# Substitutions in a minibinder against a SnoaL-like domain-containing protein

The target is a bacterial SnoaL-like domain-containing protein.

Target sequence: MEGVPSTLLGKMYQEHIQYLLDKDIEGILNNQYTEDALLISSFTKEPQYFKGREQLKEHFQGILAIENLQTEVTFWAETDDPQTLMIVEAITMKTPEGEAKMRFADSWVLRDGKIAIHFAGMTQYPDGSVA

Starting binder sequence: SNKLGFTDEEALSILRSIAKQAGMKIPDEMKRKIIALAQKDPEVRLLLRFALRAAAQNPGIVKPQKPVFRLILEYLIKQVKEYEAQ

Predicted starting complex, target first:
């Protein structure tokens, strides 16, 4: 995938996208997230907080309507101690009204090889407004 | 070294830069409370350490990641307020 390095985190990101395309919520949660993981998002303009397996299921169930998800990574940074990923991506998806485009600034903080904290920060919403 | 991996002065300096680049006005008193709480709370420490190291290792990271850094800072402030309410 262009913009995605062949690092462990690069492979993990590609797997993450594949889980979403496959609508495999159990696979993504069991393999990529700690059981006590915290996800903080600005999909709505107010921050939403999801903590633990059951609340993360709720989050991912809310995004299952995504079809033809395509991503373009335009910024990639990894750090260690803690192991982290920080990206900016342009996302294209299918909606009833046609293609929708949005941009994310997305970050993962890992613990023991799994996502312990996930920040999903939209920089541009589908309606074209900016964050 | 300390649990955070930054002196209080280093952490405060980096937090000021993060807040400025993220467009957030956070009193220095609150920044000091975040740093102090990180010495006691492992989750706060993990998150603060992440933010400080990301910004220190990649000086230009905050602007393209502005929404993430704003979420981080808001969450850290929330944790301080919850701690003080106990």
């Amino acid at each position: 995938m262009e913009g995605v390095p062949s690092t462990l985190l690069g492979k993990m990101y590609q797997e993450h996208i594949q889980y979403l395309l496959d609508k495999d919520i159990e696979g993504i949660l069991n393999n990529q997230y700690t059981e006590d993981a915290l996800l903080i998002s600005s999909f709505t303009k107010e921050p939403q907080y999801f903590k633990g397996r059951e609340q993360l299921k709720e989050h991912f169930q809310g995004i299952l309507a995504i079809e033809n998800l395509q991503t373009e990574v335009t910024f990639w940074a990894e750090t260690d101690d803690p192991q982290t990923l920080m990206i900016v991506e342009a996302i294209t998806m299918k909606t009833p009204e046609g293609e929708a485009k949005m941009r994310f600034a997305d970050s993962w903080v890992l613990r023991d090889g799994k996502i312990a904290i996930h920040f999903a920060g939209m920089t541009q919403y589908p309606d074209g407004s900016v964050a | 070294s300390n649990k955070l991996g930054f002196t209080d002065e280093e952490a405060l300096s980096i937090l000021r830069s993060i807040a400025k680049q993220a467009g957030m006005k956070i009193p220095d008193e609150m920044k000091r409370k975040i740093i102090a709480l990180a010495q006691k709370d492992p989750e706060v420490r993990l998150l603060l350490r992440f933010a400080l190291r990301a910004a220190a290792q990649n000086p230009g990271i905050v602007k393209p990641q502005k929404p993430v850094f704003r979420l981080i800072l808001e969450y850290l402030i929330k944790q301080v307020k919850e701690y003080e309410a106990q």

All structures and changes in binding described here are computed predictions, not measurements.

## 1. L71F

Here L71F lowers predicted binding. In the starting design, L71 on binder helix 4 rests against target I40, P47 and F119. The phenylalanine variant cannot be placed on the target with confidence, so its contacts are unknown. A rigid ring may be too bulky for a site that accommodates leucine. The starting design remains the running best.

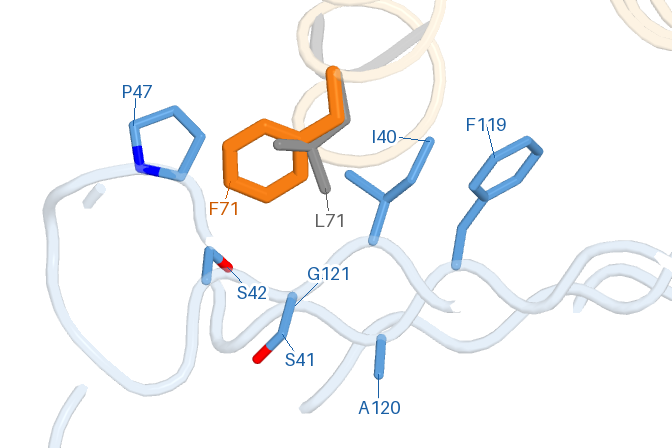
L71F near target I40, P47 and F119, with the old side chain in gray, the new one in orange and target residues in blue. These views use one predicted model apiece and draw its polar contacts as dashes; the text follows the consensus of the predictions, so the two can differ.

## 2. L71Y

The L71Y variant is predicted to bind the target less strongly than the running best. Tyrosine offers the same site a ring with a hydroxyl group, and again no reliable model of the complex emerges. Together, the two results suggest that the surface formed by target I40, P47 and F119 prefers a smaller, aliphatic side chain. L71 stays.

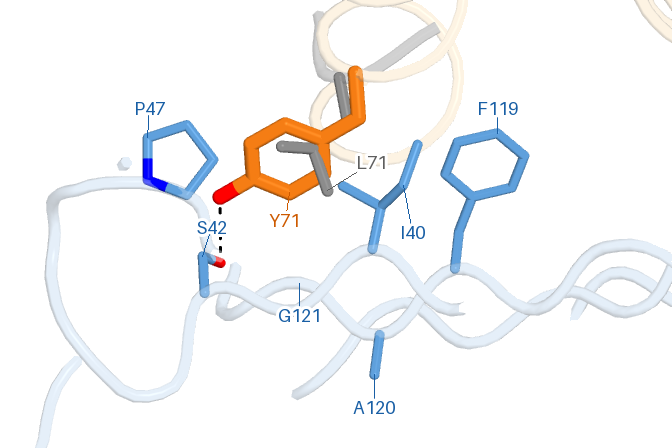
Binder L71Y among target I40, S42, P47 and F119.

## 3. K78E

K78E, when placed in the running best, leaves predicted binding about where it was. K78 on binder helix 4 lies against target Y49, whereas glutamate finds no lasting partner. Elsewhere, binder F50 reaches target F119 and binder N58 gains a hydrogen bond to target T79, while binder Q65 loses one to target S107. These changes may offset one another. The substitution is not carried forward.

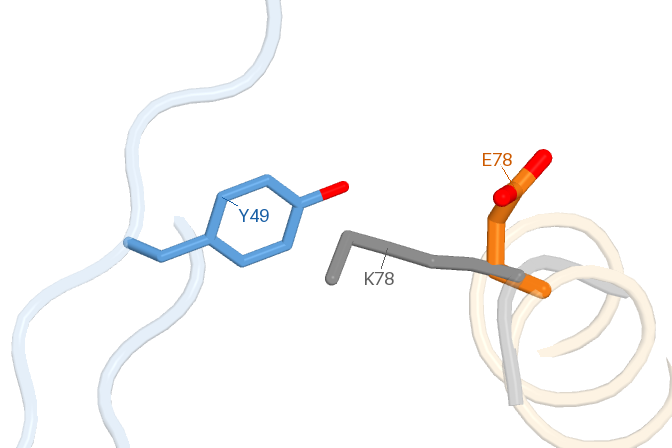
Binder K78E beside target Y49.

## 4. P67V

Here P67V greatly raises predicted binding. P67 on binder helix 4 touches target G121, M122 and T123, and valine keeps only G121 and T123, so the contacts alone do not explain the gain. A branched hydrophobic side chain may fit better over the strand at G121, which has no side chain, and removing the proline ring may relax the binder backbone. This variant becomes the running best.

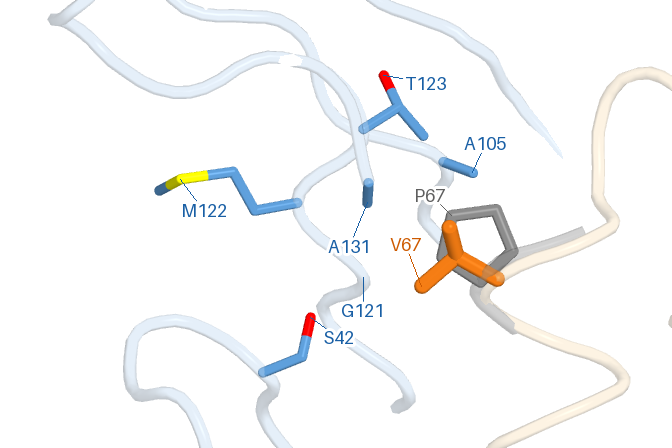
Binder P67V facing target G121, M122 and T123.

## 5. F50W

It seems from the prediction that the F50W variant binds far less strongly than the running best. F50 on binder helix 3 nestles among target P82, T84, M86 and V109. Tryptophan keeps these partners and adds a hydrogen bond to T84. However, binder R49 loses contact with target P82, and binder R53 loses its salt bridge to target D80 and its packing against D81. The larger ring probably displaces its neighbors, at a cost the new bond cannot repay. F50 is retained.

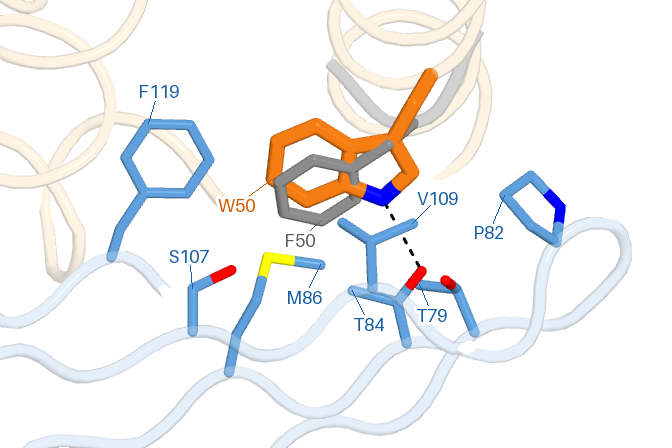
Binder F50W among target P82, T84, M86 and V109.

## 6. V67K

V67K, when placed in the running best, shifts predicted binding unfavorably. Lysine touches target G121 and T123 just as valine does, so the difference is not one of partners. A plausible reading is that this spot suits a compact nonpolar group, while a long, charged chain gives up flexibility and hydration without gaining a salt bridge. V67 stays.

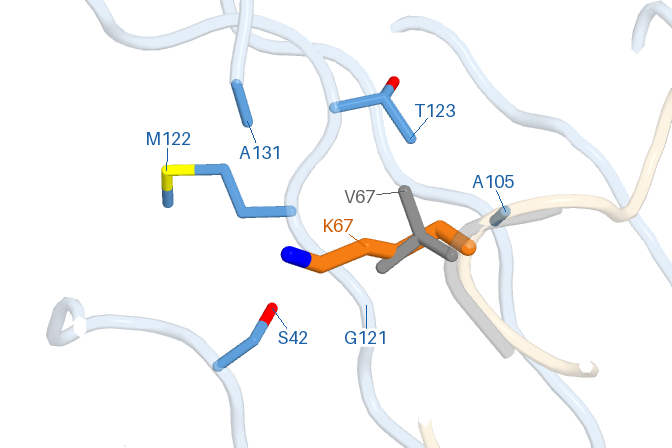
Binder V67K next to target G121 and T123.

## 7. R49H

Here R49H lowers computed binding. R49 on binder helix 3 forms a salt bridge with target D81, donates a hydrogen bond to its backbone, and leans on D81 and P82. Histidine preserves the hydrogen bond and the P82 contact, but it is shorter and mostly uncharged at neutral pH. The salt bridge disappears, which likely accounts for the decline. R49 is kept.

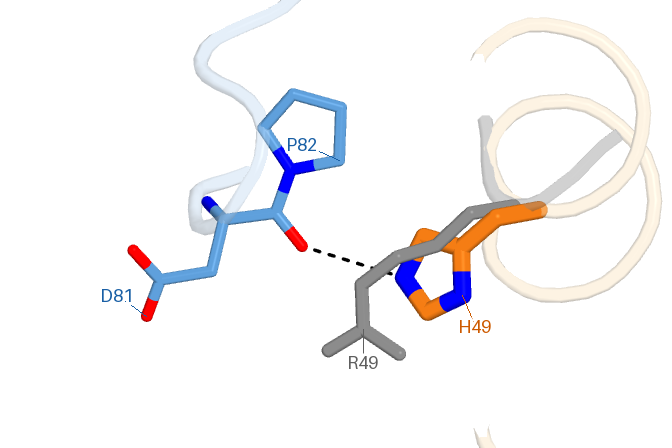
Binder R49H beside target D81 and P82.

## 8. N58E

The N58E variant is expected to bind less strongly than the running best. Position 58 lies in a binder loop, and neither residue holds a persistent contact with the target, so contacts give no explanation. Repulsion from the acidic target residues D80 and D81 is one possibility. N58 remains.

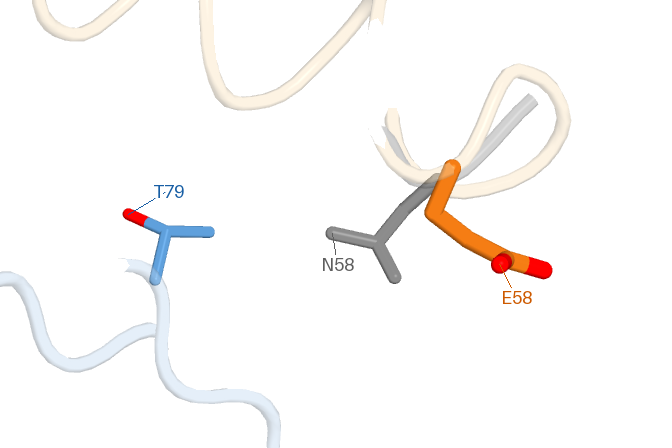
Binder N58E with target T79.

## 9. L71N

L71N, when placed in the running best, shifts predicted binding sharply downward. Binder L71 at this stage touches target I40, S42, P47 and F119. Asparagine keeps F119 and forms a hydrogen bond with S42, but lets go of I40 and P47. A polar bond appears to be a poor exchange for hydrophobic packing here. Leucine, now preferred over both larger rings and a polar amide, stays.

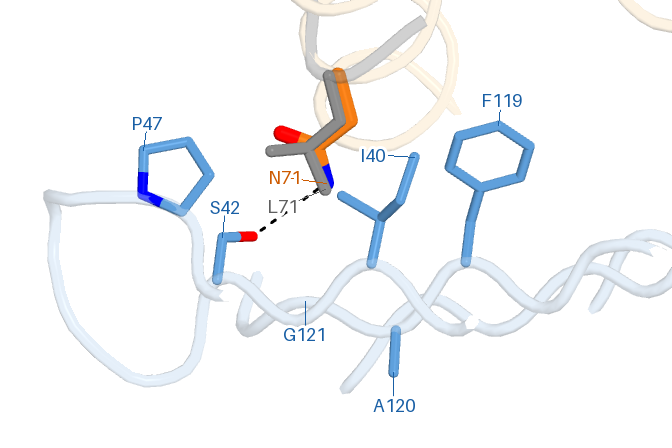
Binder L71N surrounded by target I40, S42, P47 and F119.

## 10. E43G

Here E43G greatly lowers predicted binding. E43 on binder helix 3 forms a salt bridge with target K51, and glycine makes no stable contact in its place. Glycine also tends to destabilize helices, so the loss may reflect both the missing charge pair and a looser backbone. E43 is retained.

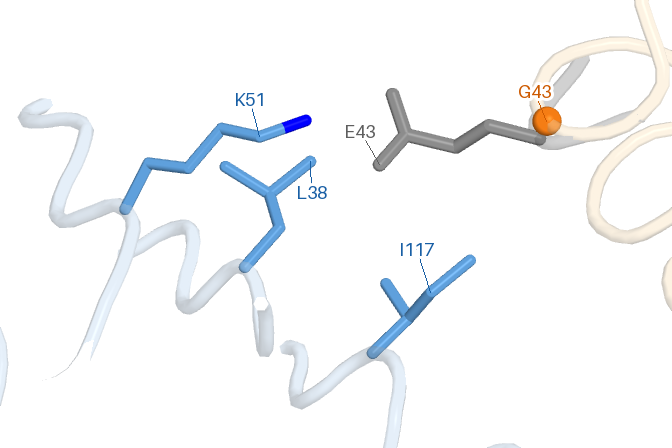
Binder E43G near target L38, K51 and I117.

## 11. L47I

It seems from the prediction that the L47I variant binds far more strongly than the running best. L47 on binder helix 3 contacts target I117 and F119. Isoleucine keeps only I117, while binder F50 now reaches F119. The two side chains are equal in size but branch at different carbons, so the benefit probably comes from shape, which may let F50 settle more fully onto the target strands. L47I joins P67V in the running best.

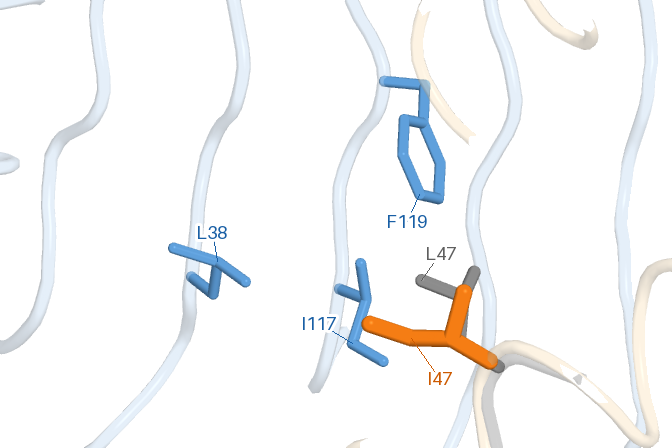
Binder L47I facing target L38, I117 and F119.

## 12. E74Q

E74Q, when placed in the running best, leaves modelled binding essentially unchanged. Glutamate and glutamine at this helix 4 position both only graze target P47. A hydrogen bond from binder Q57 to target D80 is lost with little apparent cost. The charge at position 74 seems to matter little, and the substitution is not adopted.

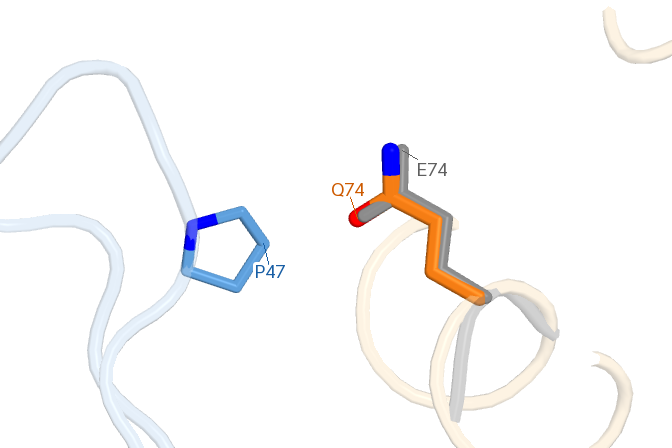
Binder E74Q beside target P47.

## 13. V68M

Here V68M lowers predicted binding. V68 on binder helix 4 sits against target A105, D106 and F119. Methionine keeps these and extends to S107, but binder P64 loses contact with target F75. The longer side chain may push the preceding binder loop away, which would show how extra contact at one position can worsen the overall fit. V68 stays.

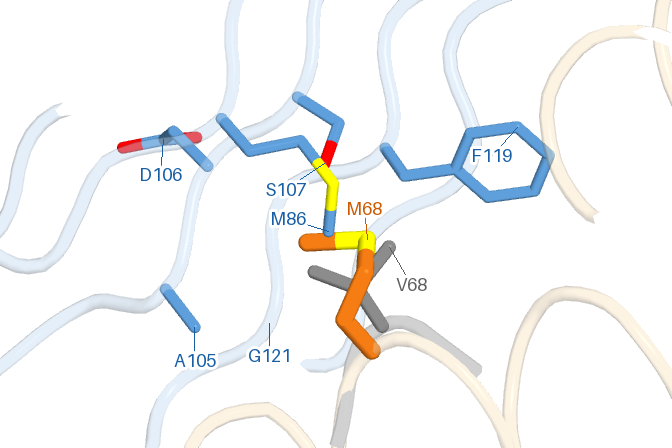
Binder V68M among target A105, D106, S107 and F119.

## 14. R53Y

The R53Y variant is predicted to bind far less strongly than the running best. R53 on binder helix 3 forms hydrogen bonds to the backbone of target D80 and D81, a salt bridge with D80, and a packing contact with D81. Tyrosine trades all of these for contact with target P82. Binder R49 and Q57 also lose their hydrogen bonds to this loop. A neutral ring apparently cannot replace a charged group that donates several hydrogen bonds at once. R53 is kept.

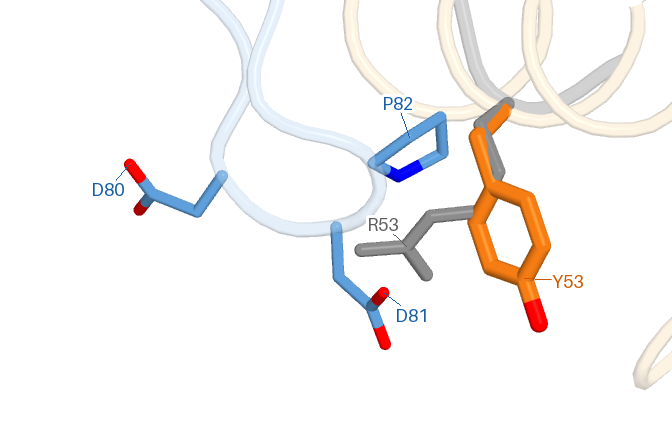
Binder R53Y alongside target D80, D81 and P82.

## 15. R49D

R49D, when placed in the running best, shifts computed binding unfavorably. Aspartate loses all of arginine's interactions with target D81 and P82, and presumably repels the acidic loop. The disturbance spreads along helix 3: binder L46 leaves target P82, binder F50 leaves target F119, and binder R53 loses its salt bridge with target D80. R49 again stays.

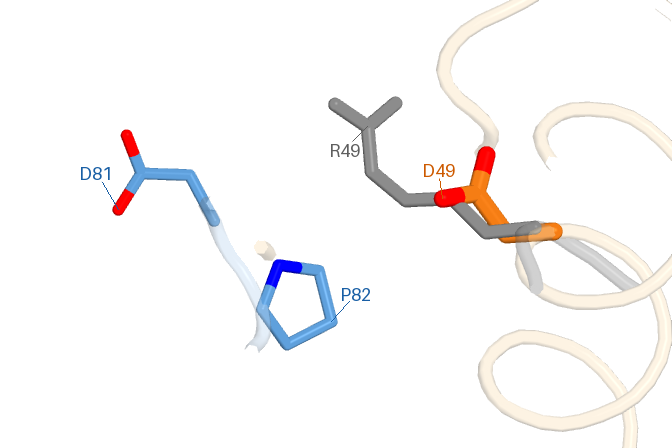
Binder R49D near target D81 and P82.

## 16. A54E

Here A54E lowers predicted binding. A54 on binder helix 3 only brushes target T79 and M86. Glutamate makes firmer contact with M86, and binder R53 gains a hydrogen bond to T79. However, binder R49 and R53 both lose their salt bridges, and binder Q57 loses its hydrogen bond to target D80. The added negative charge may compete with the target's aspartates for the arginines. A54 is retained.

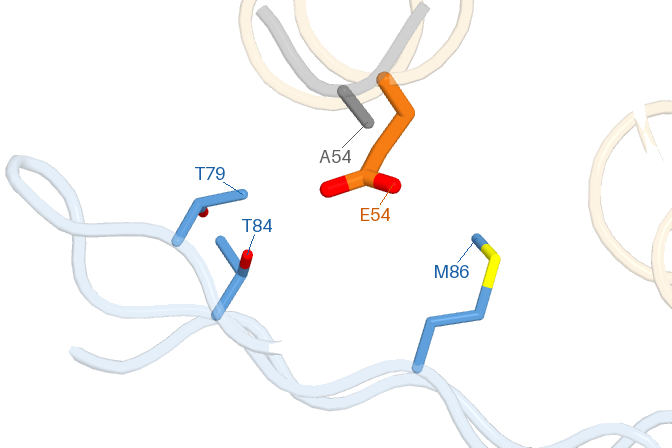
Binder A54E facing target T79, T84 and M86.

## 17. I72A

It seems from the prediction that the I72A variant binds more strongly than the running best. Alanine on binder helix 4 still touches target F119, as isoleucine does. In addition, binder Q65 gains a hydrogen bond to target S107, and binder V68 comes into contact with the same serine. The smaller side chain may allow the helix to seat more closely. I72A is carried forward with L47I and P67V.

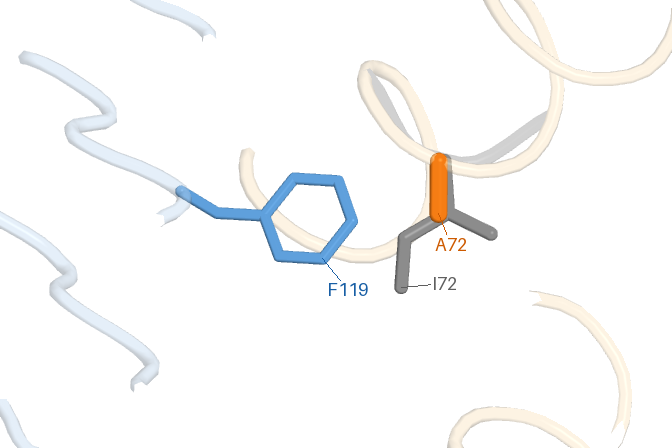
Binder I72A beside target F119.

## 18. R49K

R49K, when placed in the running best, leaves predicted binding about where it was. Lysine keeps the salt bridge with target D81 and touches D81 and P82, but lacks arginine's backbone hydrogen bond. Histidine keeps that bond without the salt bridge and fares worse than arginine, as does aspartate, so positive charge appears to be what matters at binder position 49. The running best keeps R49.

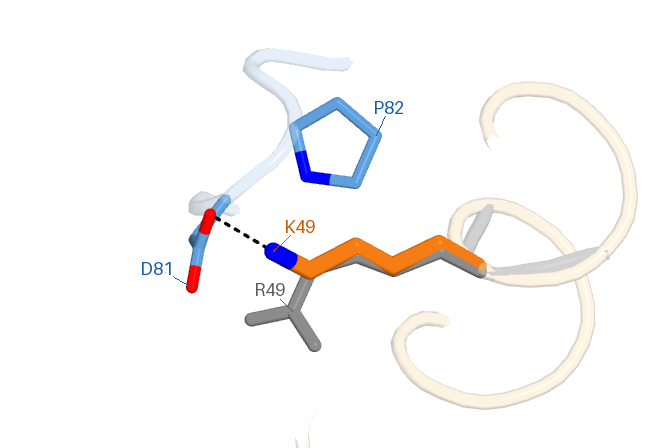
Binder R49K next to target D81 and P82.

## The final design and what the target wants

The best design overall carries L47I, P67V and I72A. It is predicted to bind far more strongly than the starting design, and its interface is modelled with confidence.

Final binder sequence: SNKLGFTDEEALSILRSIAKQAGMKIPDEMKRKIIALAQKDPEVRLILRFALRAAAQNPGIVKPQKVVFRLALEYLIKQVKEYEAQ

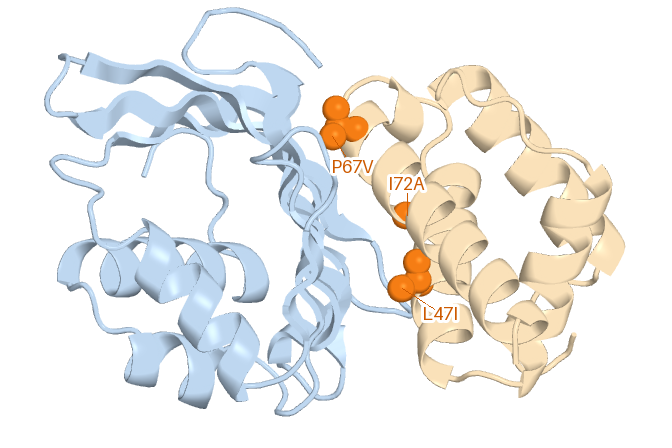
The final complex, with the target in pale blue, the binder in pale orange and the side chains that differ from the start as orange spheres.

The predictions favor closely fitted nonpolar side chains over the target's strands. On binder helix 3, these are isoleucine at 47 against target I117 and phenylalanine at 50 against target T84, M86, V109 and F119. On helix 4, they are valine at 67 over target G121 and T123, valine at 68 against target A105, S107 and F119, leucine at 71 against target I40, S42 and P47, and a small alanine at 72 beside target F119.

They also favor complementary charges: glutamate at binder position 43 for target K51, arginine or lysine at 49 for target D81, and arginine at 53 for the acidic loop, where it bonds to the backbone of target D80 and D81. Binder positions 74 and 78 tolerate the substitutions tried. Binder L46, I61, P64, Q65, F69 and Y75 also contact the target, but their preferences are untested.

The predictions disfavor added bulk at binder positions 50 and 68, aromatic rings or asparagine at 71, proline or lysine at 67, glycine at 43, loss of positive charge at 49 or 53, and new acidic residues at 49, 54 or 58. They favor preserving the surrounding packing and salt bridges over adding a hydrogen bond at their expense.